Interviewer: The target is the EIIA 2 component of a bacterial phosphoenolpyruvate-dependent sugar phosphotransferase system.

Target sequence: MLSMMEGVKKMASRKIDGILNERLIDLDLVARNKREAIEGLVDRLYEVGNVTDREDFIKDVFEREKEGVTGIGNHIAIPHGKSDAVKATSIAVGRVKDGIPWESLDREPVRVVILFAVRNADTTNVHLKLLSEVAMALADDDTLKRLLETDDKKEIIHLLSQEMN

Starting nanobody, numbered sequentially: QVQLVESGGGLVQAGGSLRLSCAASGFLENMLLAAWYRQAPGKEREWVAAINYIGDATKYADSVKGRFTISRDNAKNTVYLQMNSLKPEDTAVYYCYVLGIGLYWGQGTQVTVSA

In silico complex, binder last:
Amino acid sequence: MLSMMEGVKKMASRKIDGILNERLIDLDLVARNKREAIEGLVDRLYEVGNVTDREDFIKDVFEREKEGVTGIGNHIAIPHGKSDAVKATSIAVGRVKDGIPWESLDREPVRVVILFAVRNADTTNVHLKLLSEVAMALADDDTLKRLLETDDKKEIIHLLSQEMN
Amino acid sequence: QVQLVESGGGLVQAGGSLRLSCAASGFLENMLLAAWYRQAPGKEREWVAAINYIGDATKYADSVKGRFTISRDNAKNTVYLQMNSLKPEDTAVYYCYVLGIGLYWGQGTQVTVSA
Repeated sequence: MLSMMEGVKKMASRKIDGILNERLIDLDLVARNKREAIEGLVDRLYEVGNVTDREDFIKDVFEREKEGVTGIGNHIAIPHGKSDAVKATSIAVGRVKDGIPWESLDREPVRVVILFAVRNADTTNVHLKLLSEVAMALADDDTLKRLLETDDKKEIIHLLSQEMN
Repeated sequence: QVQLVESGGGLVQAGGSLRLSCAASGFLENMLLAAWYRQAPGKEREWVAAINYIGDATKYADSVKGRFTISRDNAKNTVYLQMNSLKPEDTAVYYCYVLGIGLYWGQGTQVTVSA
């Protein structure tokens, strides 16, 4: 039973593969502050081709940072941008060894940054549902703790996809 | 641009109930989920409950499962937290939080549960 279910799962395309893969995960992100963390993650999105204009997307992310707090507690931040500079809606994940200053609901420094990059023209419920399922996974303190600790990029992807059907 | 206003808090005896409301004064764009967090004095802020943007999936912290229910009314642009069987440990400021293309949260509403 378990072995057959694992085989079926491996044969099926994972839904999260459309928005996150190992190339978008940096477990050794070098950043001293919010700007450097965001820039580093945007660089990864740019390198893989999901963002087509680095400077415009960074600008759009910082405009949204003015609207509210993106540190959700437990050393996690979820900045996001919706921009014409995004070619493919996706997520980038970074972990900074030492905490960095970031406006957070619990007023603690941030170590894990999950950047949501959303294409302006994306009107499909499929992409919004996938992002919603990632966000739902973050509403779990045990998941947040593992995101801070694991050295396995595949575990990061698993944790962020665990609420997906 | 969007402001979230929590209401419905107050003082209640243990075993009682309260219903919290979170109303958005503005247009919510591309909402991914709504959630409730709480913070007791001298404690870290903790997640309580979440509901996805469609409203067909909910999730609860273990400490509130079976007692609290999150729901939403899209016509009123409002998220609710029904809190039953309240305990003194539930005493905290409760914050509504909307994760979408922007991040929005309110000023909080106090819930005090007396023994």

Designer: Every structure and binding outcome here comes from computation rather than experiment.

Interviewer: The first variant puts methionine in place of the binder's Leu33 and glycine in place of Ile101. What do those residues touch?

Designer: Leu33, in CDR1, rests on target Ala135 and Met136. Ile101, in CDR3, contacts target Arg64, His80, Lys82 and Val118. Predicted binding is essentially unchanged, so the baseline stays. Met33 keeps Ala135 and Gly101 makes a backbone hydrogen bond to Arg64, suggesting the isoleucine's bulk is dispensable.

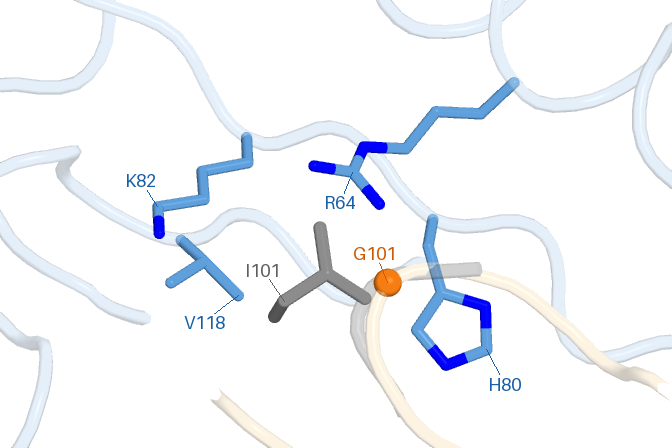
Glycine in place of Ile101 near Arg64, His80 and Lys82, with the old side chain gray, the new orange and target residues blue. Throughout, dashed lines are the polar contacts of just the one model drawn; only those that persist from model to model count as bonds in the text.

Interviewer: What about histidine in place of Lys59?

Designer: This CDR2 lysine lies against target Met136 and forms salt bridges with Asp140 and Glu163. The variant is expected to be a much weaker binder, with no reliable pose. Shorter and mostly uncharged, histidine probably cannot serve that acidic patch.

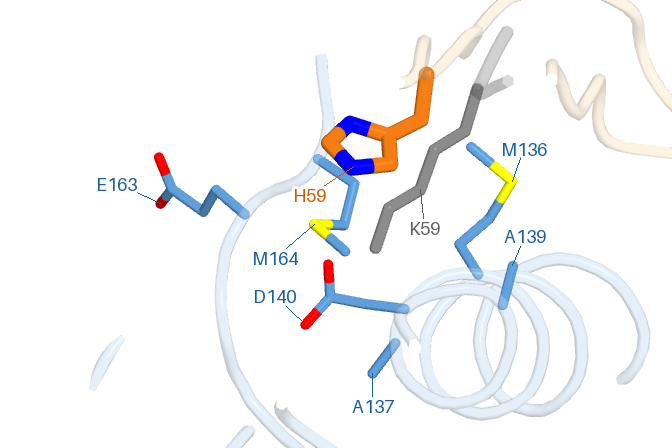
Histidine in place of Lys59, near target Met136, Asp140 and Glu163.

Interviewer: And valine in place of Leu32, aspartate in place of Gly55 and glycine in place of Ile101?

Designer: Leu32 touches target Ser132, Gly55 has no steady partner, and Ile101 sits as before. This is expected to be a stronger binder and becomes the baseline. Val32 meets target Leu128, Leu131 and Ser132, Gly101 bonds to Arg64, and Asp55 makes no steady contact. The binder's Asn52 and Lys59 gain hydrogen bonds. Valine may suit that largely nonpolar helix face, though its contribution isn't isolated.

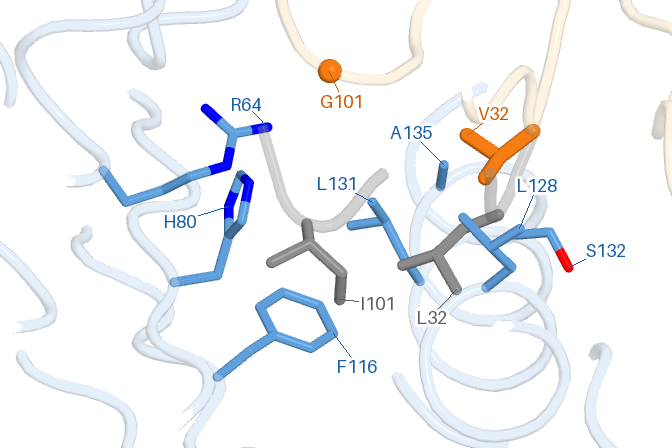
Valine in place of Leu32 and glycine in place of Ile101, with target Arg64, Leu128, Leu131 and Ser132.

Interviewer: How does proline in place of Leu103 fare?

Designer: That CDR3 leucine now contacts target Ile72 and Leu105. The prediction is a far weaker binder. Proline settles against Thr70, Ile78 and His80 instead, while the binder's Leu99 loses target Ile78. The rigid ring may shift the loop unfavorably.

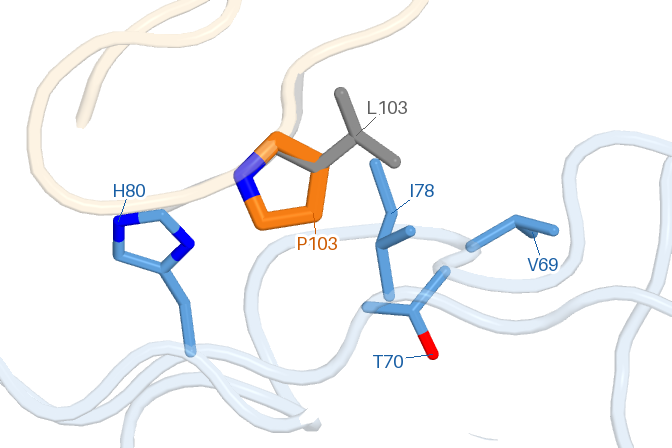
Proline in place of Leu103 near target Thr70, Ile78 and His80, with the old binder overlaid on the new pose.

Interviewer: Suppose proline in place of Leu103 comes with threonine in place of Leu28, methionine in place of Leu33 and methionine in place of Ala34?

Designer: Of those three additional positions, only Leu33 steadily touches the target, at Ala135 and Met136. We get a new baseline, expected to be a stronger binder. Met33 keeps both partners, while Thr28 and Met34 have none. Pro103 now reaches Ile72 alongside Thr70 and Ile78, and its backbone bonds to Arg64. Proline's effect apparently depends on the surrounding sequence.

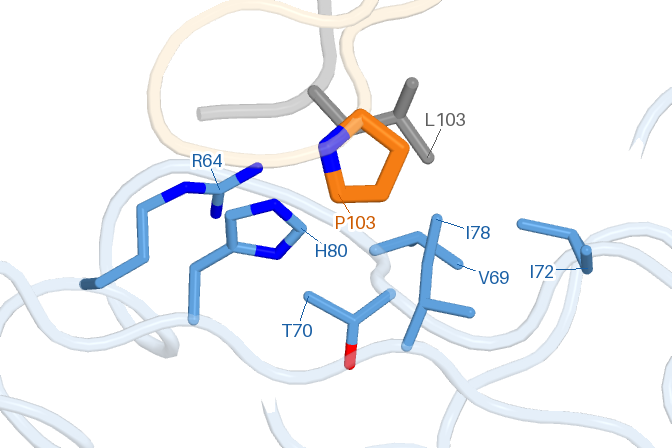
Proline in place of Leu103 near target Arg64, Thr70, Ile72 and Ile78, with the old binder overlaid on the new pose.

Interviewer: Next, glutamine in place of Ile54, glutamate in place of Gly101 and aspartate in place of Tyr104?

Designer: Ile54 lies on target Leu128, Lys129 and Ser132. Gly101 bonds to Arg64, and Tyr104 to Arg64 and Glu67. The variant is expected to be a weaker binder. Gln54 keeps the same partners and Glu101 gains a salt bridge with Arg64, but Asp104 only grazes Glu67 and Gly68. Losing tyrosine's bonds may outweigh the gain.

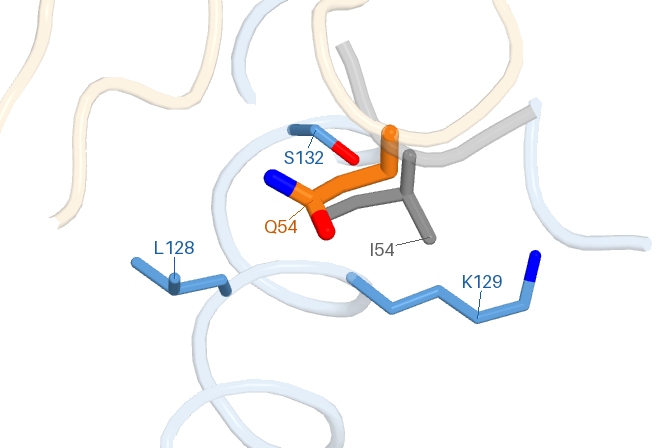
Glutamine in place of Ile54, beside target Leu128, Lys129 and Ser132.

Interviewer: What of methionine in place of Val32 and leucine in place of Lys59?

Designer: Val32 touches target Ser132, while Lys59 pairs with Glu163 and bonds to the Met136 backbone. A much weaker binder is expected, and no dependable pose emerges. Leucine can make neither of lysine's polar links, though methionine may share the blame.

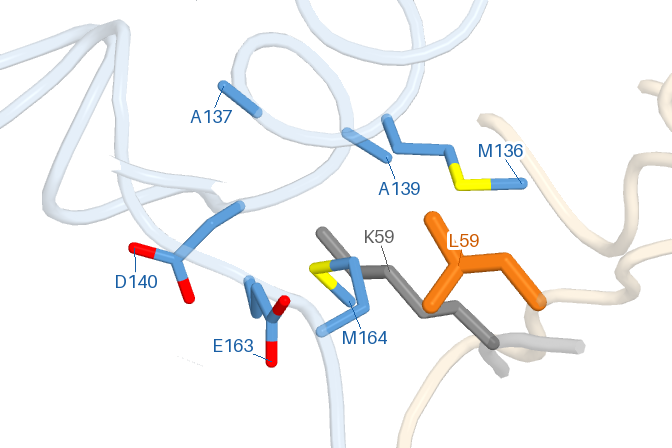
Leucine in place of Lys59, near target Met136, Asp140 and Glu163.

Interviewer: Then aspartate in place of Asn30, serine in place of Ala57, glutamate in place of Pro103 and lysine in place of Tyr104?

Designer: Asn30 contacts target Leu128 and Ala57 brushes Met136. Pro103 and Tyr104 both bond to Arg64, among other contacts. This one is expected to be a weaker binder. Glu103 forms a salt bridge with Arg64 but gives up Ile72 and Ile78, Lys104 finds no steady partner, and Asp30 and Ser57 make only glancing contact. The added charges seem poor compensation for lost packing.

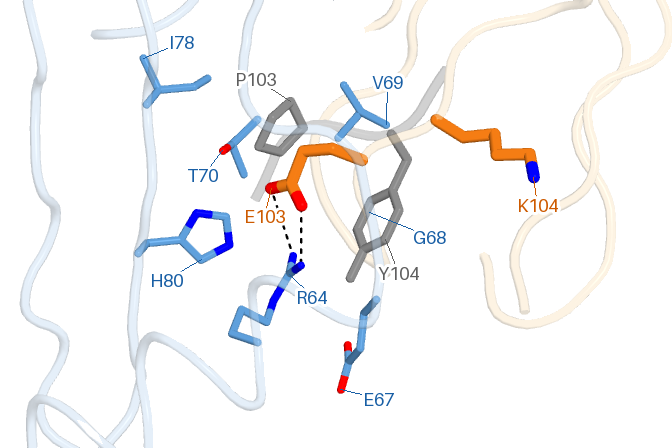
Glutamate in place of Pro103 and lysine in place of Tyr104, near target Arg64, Glu67, Thr70 and His80.

Interviewer: How about aspartate in place of Asn30, phenylalanine in place of Ile51, threonine in place of Asn52 and glutamate in place of Gly101?

Designer: Asn30 touches target Leu128, Ile51 skims Met136, Asn52 hydrogen-bonds to Ser132, and Gly101 to Arg64. The expectation is a far weaker binder. Glu101 pairs with Arg64 and Lys82, but Thr52 lacks the Ser132 bond, and the binder's Lys59 loses its bond to Met136. A disturbed CDR2 is a plausible cause.

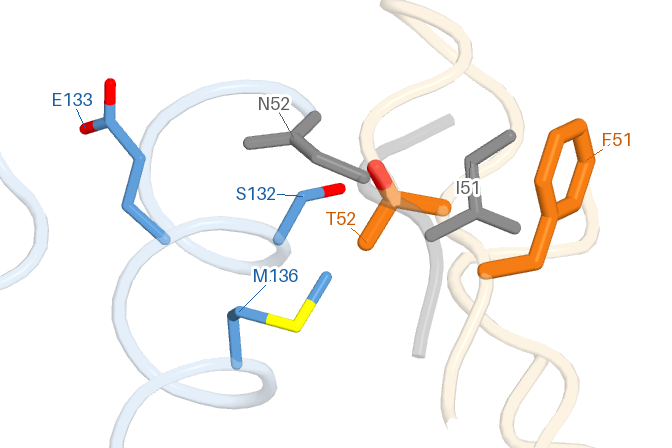
Threonine in place of Asn52 and phenylalanine in place of Ile51, near target Ser132, Glu133 and Met136.

Interviewer: And serine in place of Glu29 with asparagine in place of Gly102?

Designer: Glu29 rests against target Lys82, and Gly102's backbone bonds to His80. The variant is expected to bind about equally well, so the baseline stands. Ser29 loses contact, while Asn102 bonds to Arg64 and touches Gly68, perhaps an even trade.

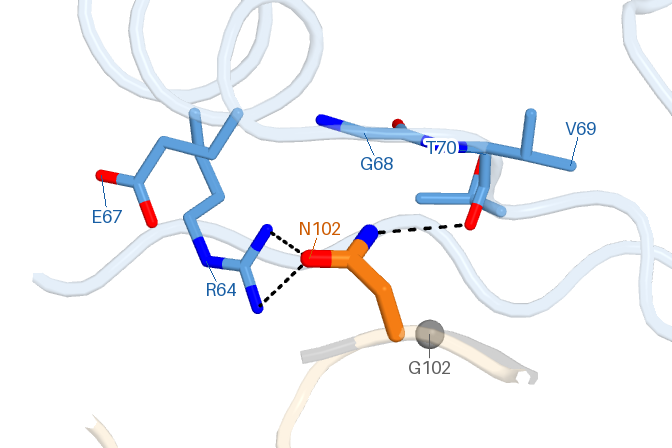
Asparagine in place of Gly102 near target Arg64 and Gly68, with the old binder overlaid on the new pose.

Interviewer: What happens with histidine in place of Val32, leucine in place of Ala50 and methionine in place of Lys59?

Designer: Val32 meets target Ser132, Ala50 meets Met136, and Lys59 holds Glu163. This is expected to be a much weaker binder, without a credible pose. Methionine has roughly lysine's reach but no charge, and the other, larger side chains may add crowding.

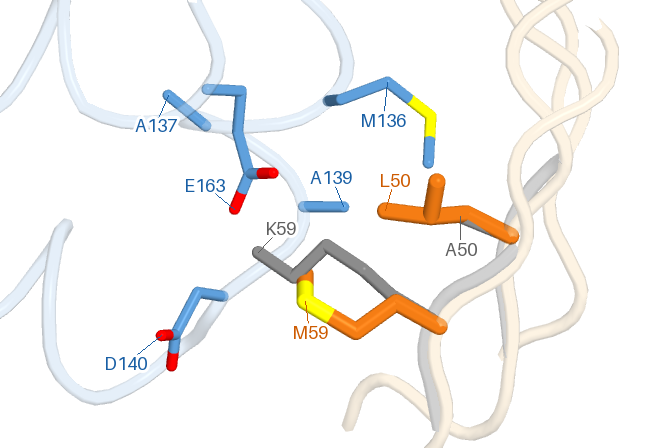
Methionine in place of Lys59 and leucine in place of Ala50, overlaid on the earlier pose near target Met136 and Glu163.

Interviewer: Consider serine in place of Ala57, asparagine in place of Gly102 and alanine in place of Pro103.

Designer: Ala57 grazes target Met136, Gly102 bonds to His80, and Pro103 covers Thr70, Ile72 and Ile78. Predicted binding stays level, as does the baseline. Asn102 touches Gly68, while Ala103 contacts Ile72 and Leu105 and bonds to Val69 through its backbone. Another small nonpolar residue can apparently stand in for proline.

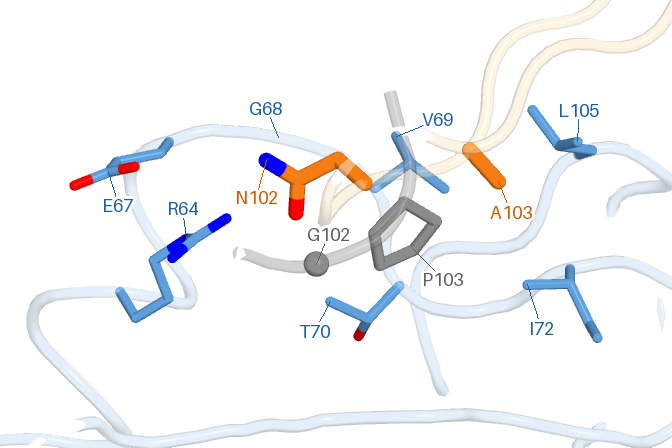
Alanine in place of Pro103 and asparagine in place of Gly102, near target Gly68, Val69, Ile72 and Leu105.

Interviewer: What about aspartate in place of Glu29 and tryptophan in place of Lys59?

Designer: Their partners include target Lys82 and Glu163, respectively. A far weaker binder is expected, and its placement is uncertain. The bulky, uncharged tryptophan is the likelier cause, since position 29 tolerated a change earlier.

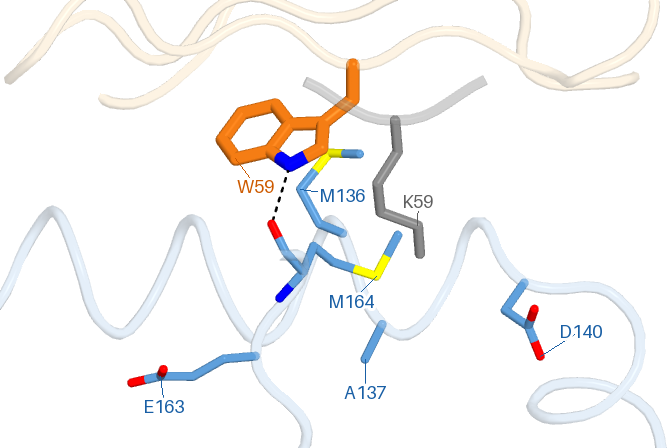
Tryptophan in place of Lys59, near target Met136, Asp140 and Glu163.

Interviewer: And valine in place of Ala50, methionine in place of Lys59 and tyrosine in place of Pro103?

Designer: Ala50 and Lys59 both engage target Met136, while Pro103 sits by Ile72. The variant is expected to be a much weaker binder and yields no trustworthy pose. Removing the lysine could explain that, so we learn little about the other swaps.

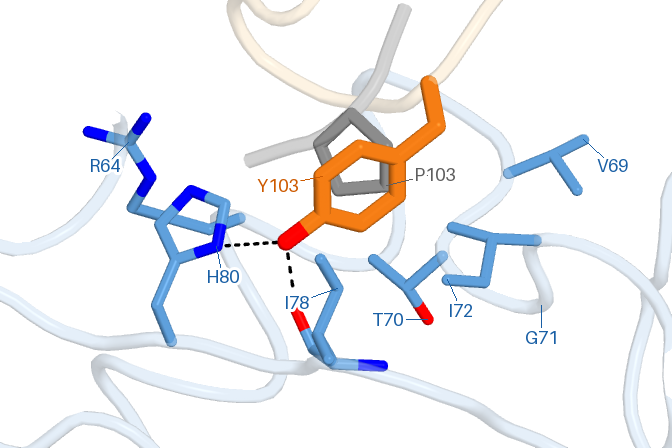
Tyrosine in place of Pro103, near target Thr70, Ile72 and Ile78.

Interviewer: How does serine in place of Gly102 do?

Designer: Glycine offers just its backbone bond to target His80. With serine, the design is expected to be a stronger binder and becomes the baseline. Ser102 hydrogen-bonds to Arg64 and the Val69 backbone. Its compact hydroxyl group probably suits this spot, as asparagine made no Val69 bond.

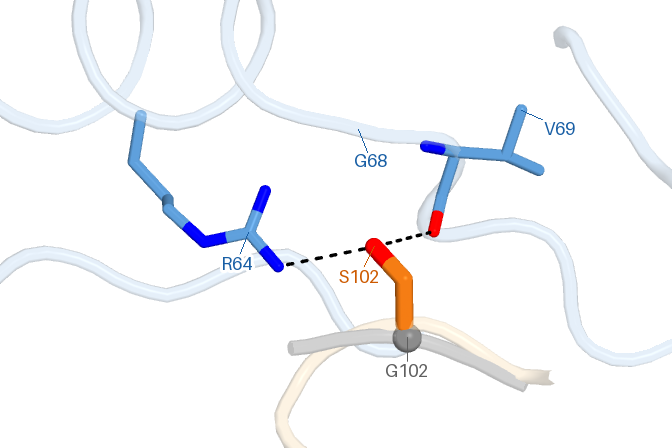
Serine in place of Gly102 near target Arg64, Gly68 and Val69, with the old binder overlaid on the new pose.

Interviewer: What about alanine in place of Tyr53 and tyrosine in place of Leu99?

Designer: Tyr53 has no steady contact by now, and Leu99, in CDR3, touches target Ile78 and Ala135. This variant is expected to be a stronger binder and is carried forward. Ala53 also lacks a partner, while Tyr99 spans Ile72, Leu131 and Ala135. The larger ring may fill that hydrophobic patch better, despite contacts lost elsewhere, though the swaps aren't separated.

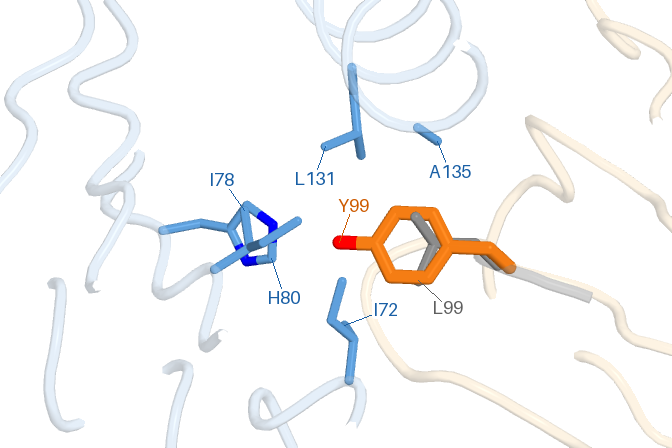
Tyrosine in place of Leu99, among target Ile72, Ile78, Leu131 and Ala135.

Interviewer: Which design is best overall?

Designer: That last one, which has a confidently modelled interface and is expected to be a much stronger binder than the start. It carries Thr28, Val32, Met33, Met34, Ala53, Asp55, Tyr99, Gly101, Ser102 and Pro103.

Final sequence: QVQLVESGGGLVQAGGSLRLSCAASGFTENMVMMAWYRQAPGKEREWVAAINAIDDATKYADSVKGRFTISRDNAKNTVYLQMNSLKPEDTAVYYCYVYGGSPYWGQGTQVTVSA

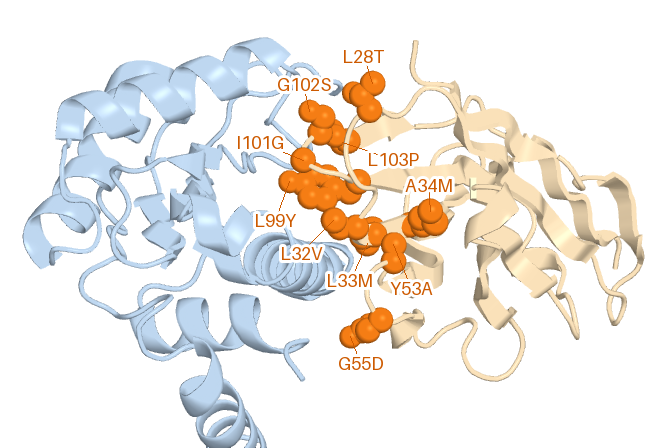
The final complex, with the target pale blue, the binder pale orange and side chains differing from the start as orange spheres.

Interviewer: So what does this target want?

Designer: The predictions most clearly favor the binder's Lys59, a long, positive side chain reaching target Glu163. Every variant replacing it fares far worse. They also favor nonpolar packing along the target helix from Leu128 to Met136, supplied by Val32, Met33, Ala50 and Ile54, with Asn52 bonding to target Ser132.

In CDR3, they favor an aromatic residue at 99, glycine at 101, serine at 102 and, depending on context, proline or alanine at 103. They lean against replacing Tyr104 with a charged residue, or adding glutamate at 101 or 103 just to pair with target Arg64. Those salt bridges form, but only in combinations predicted to bind more weakly.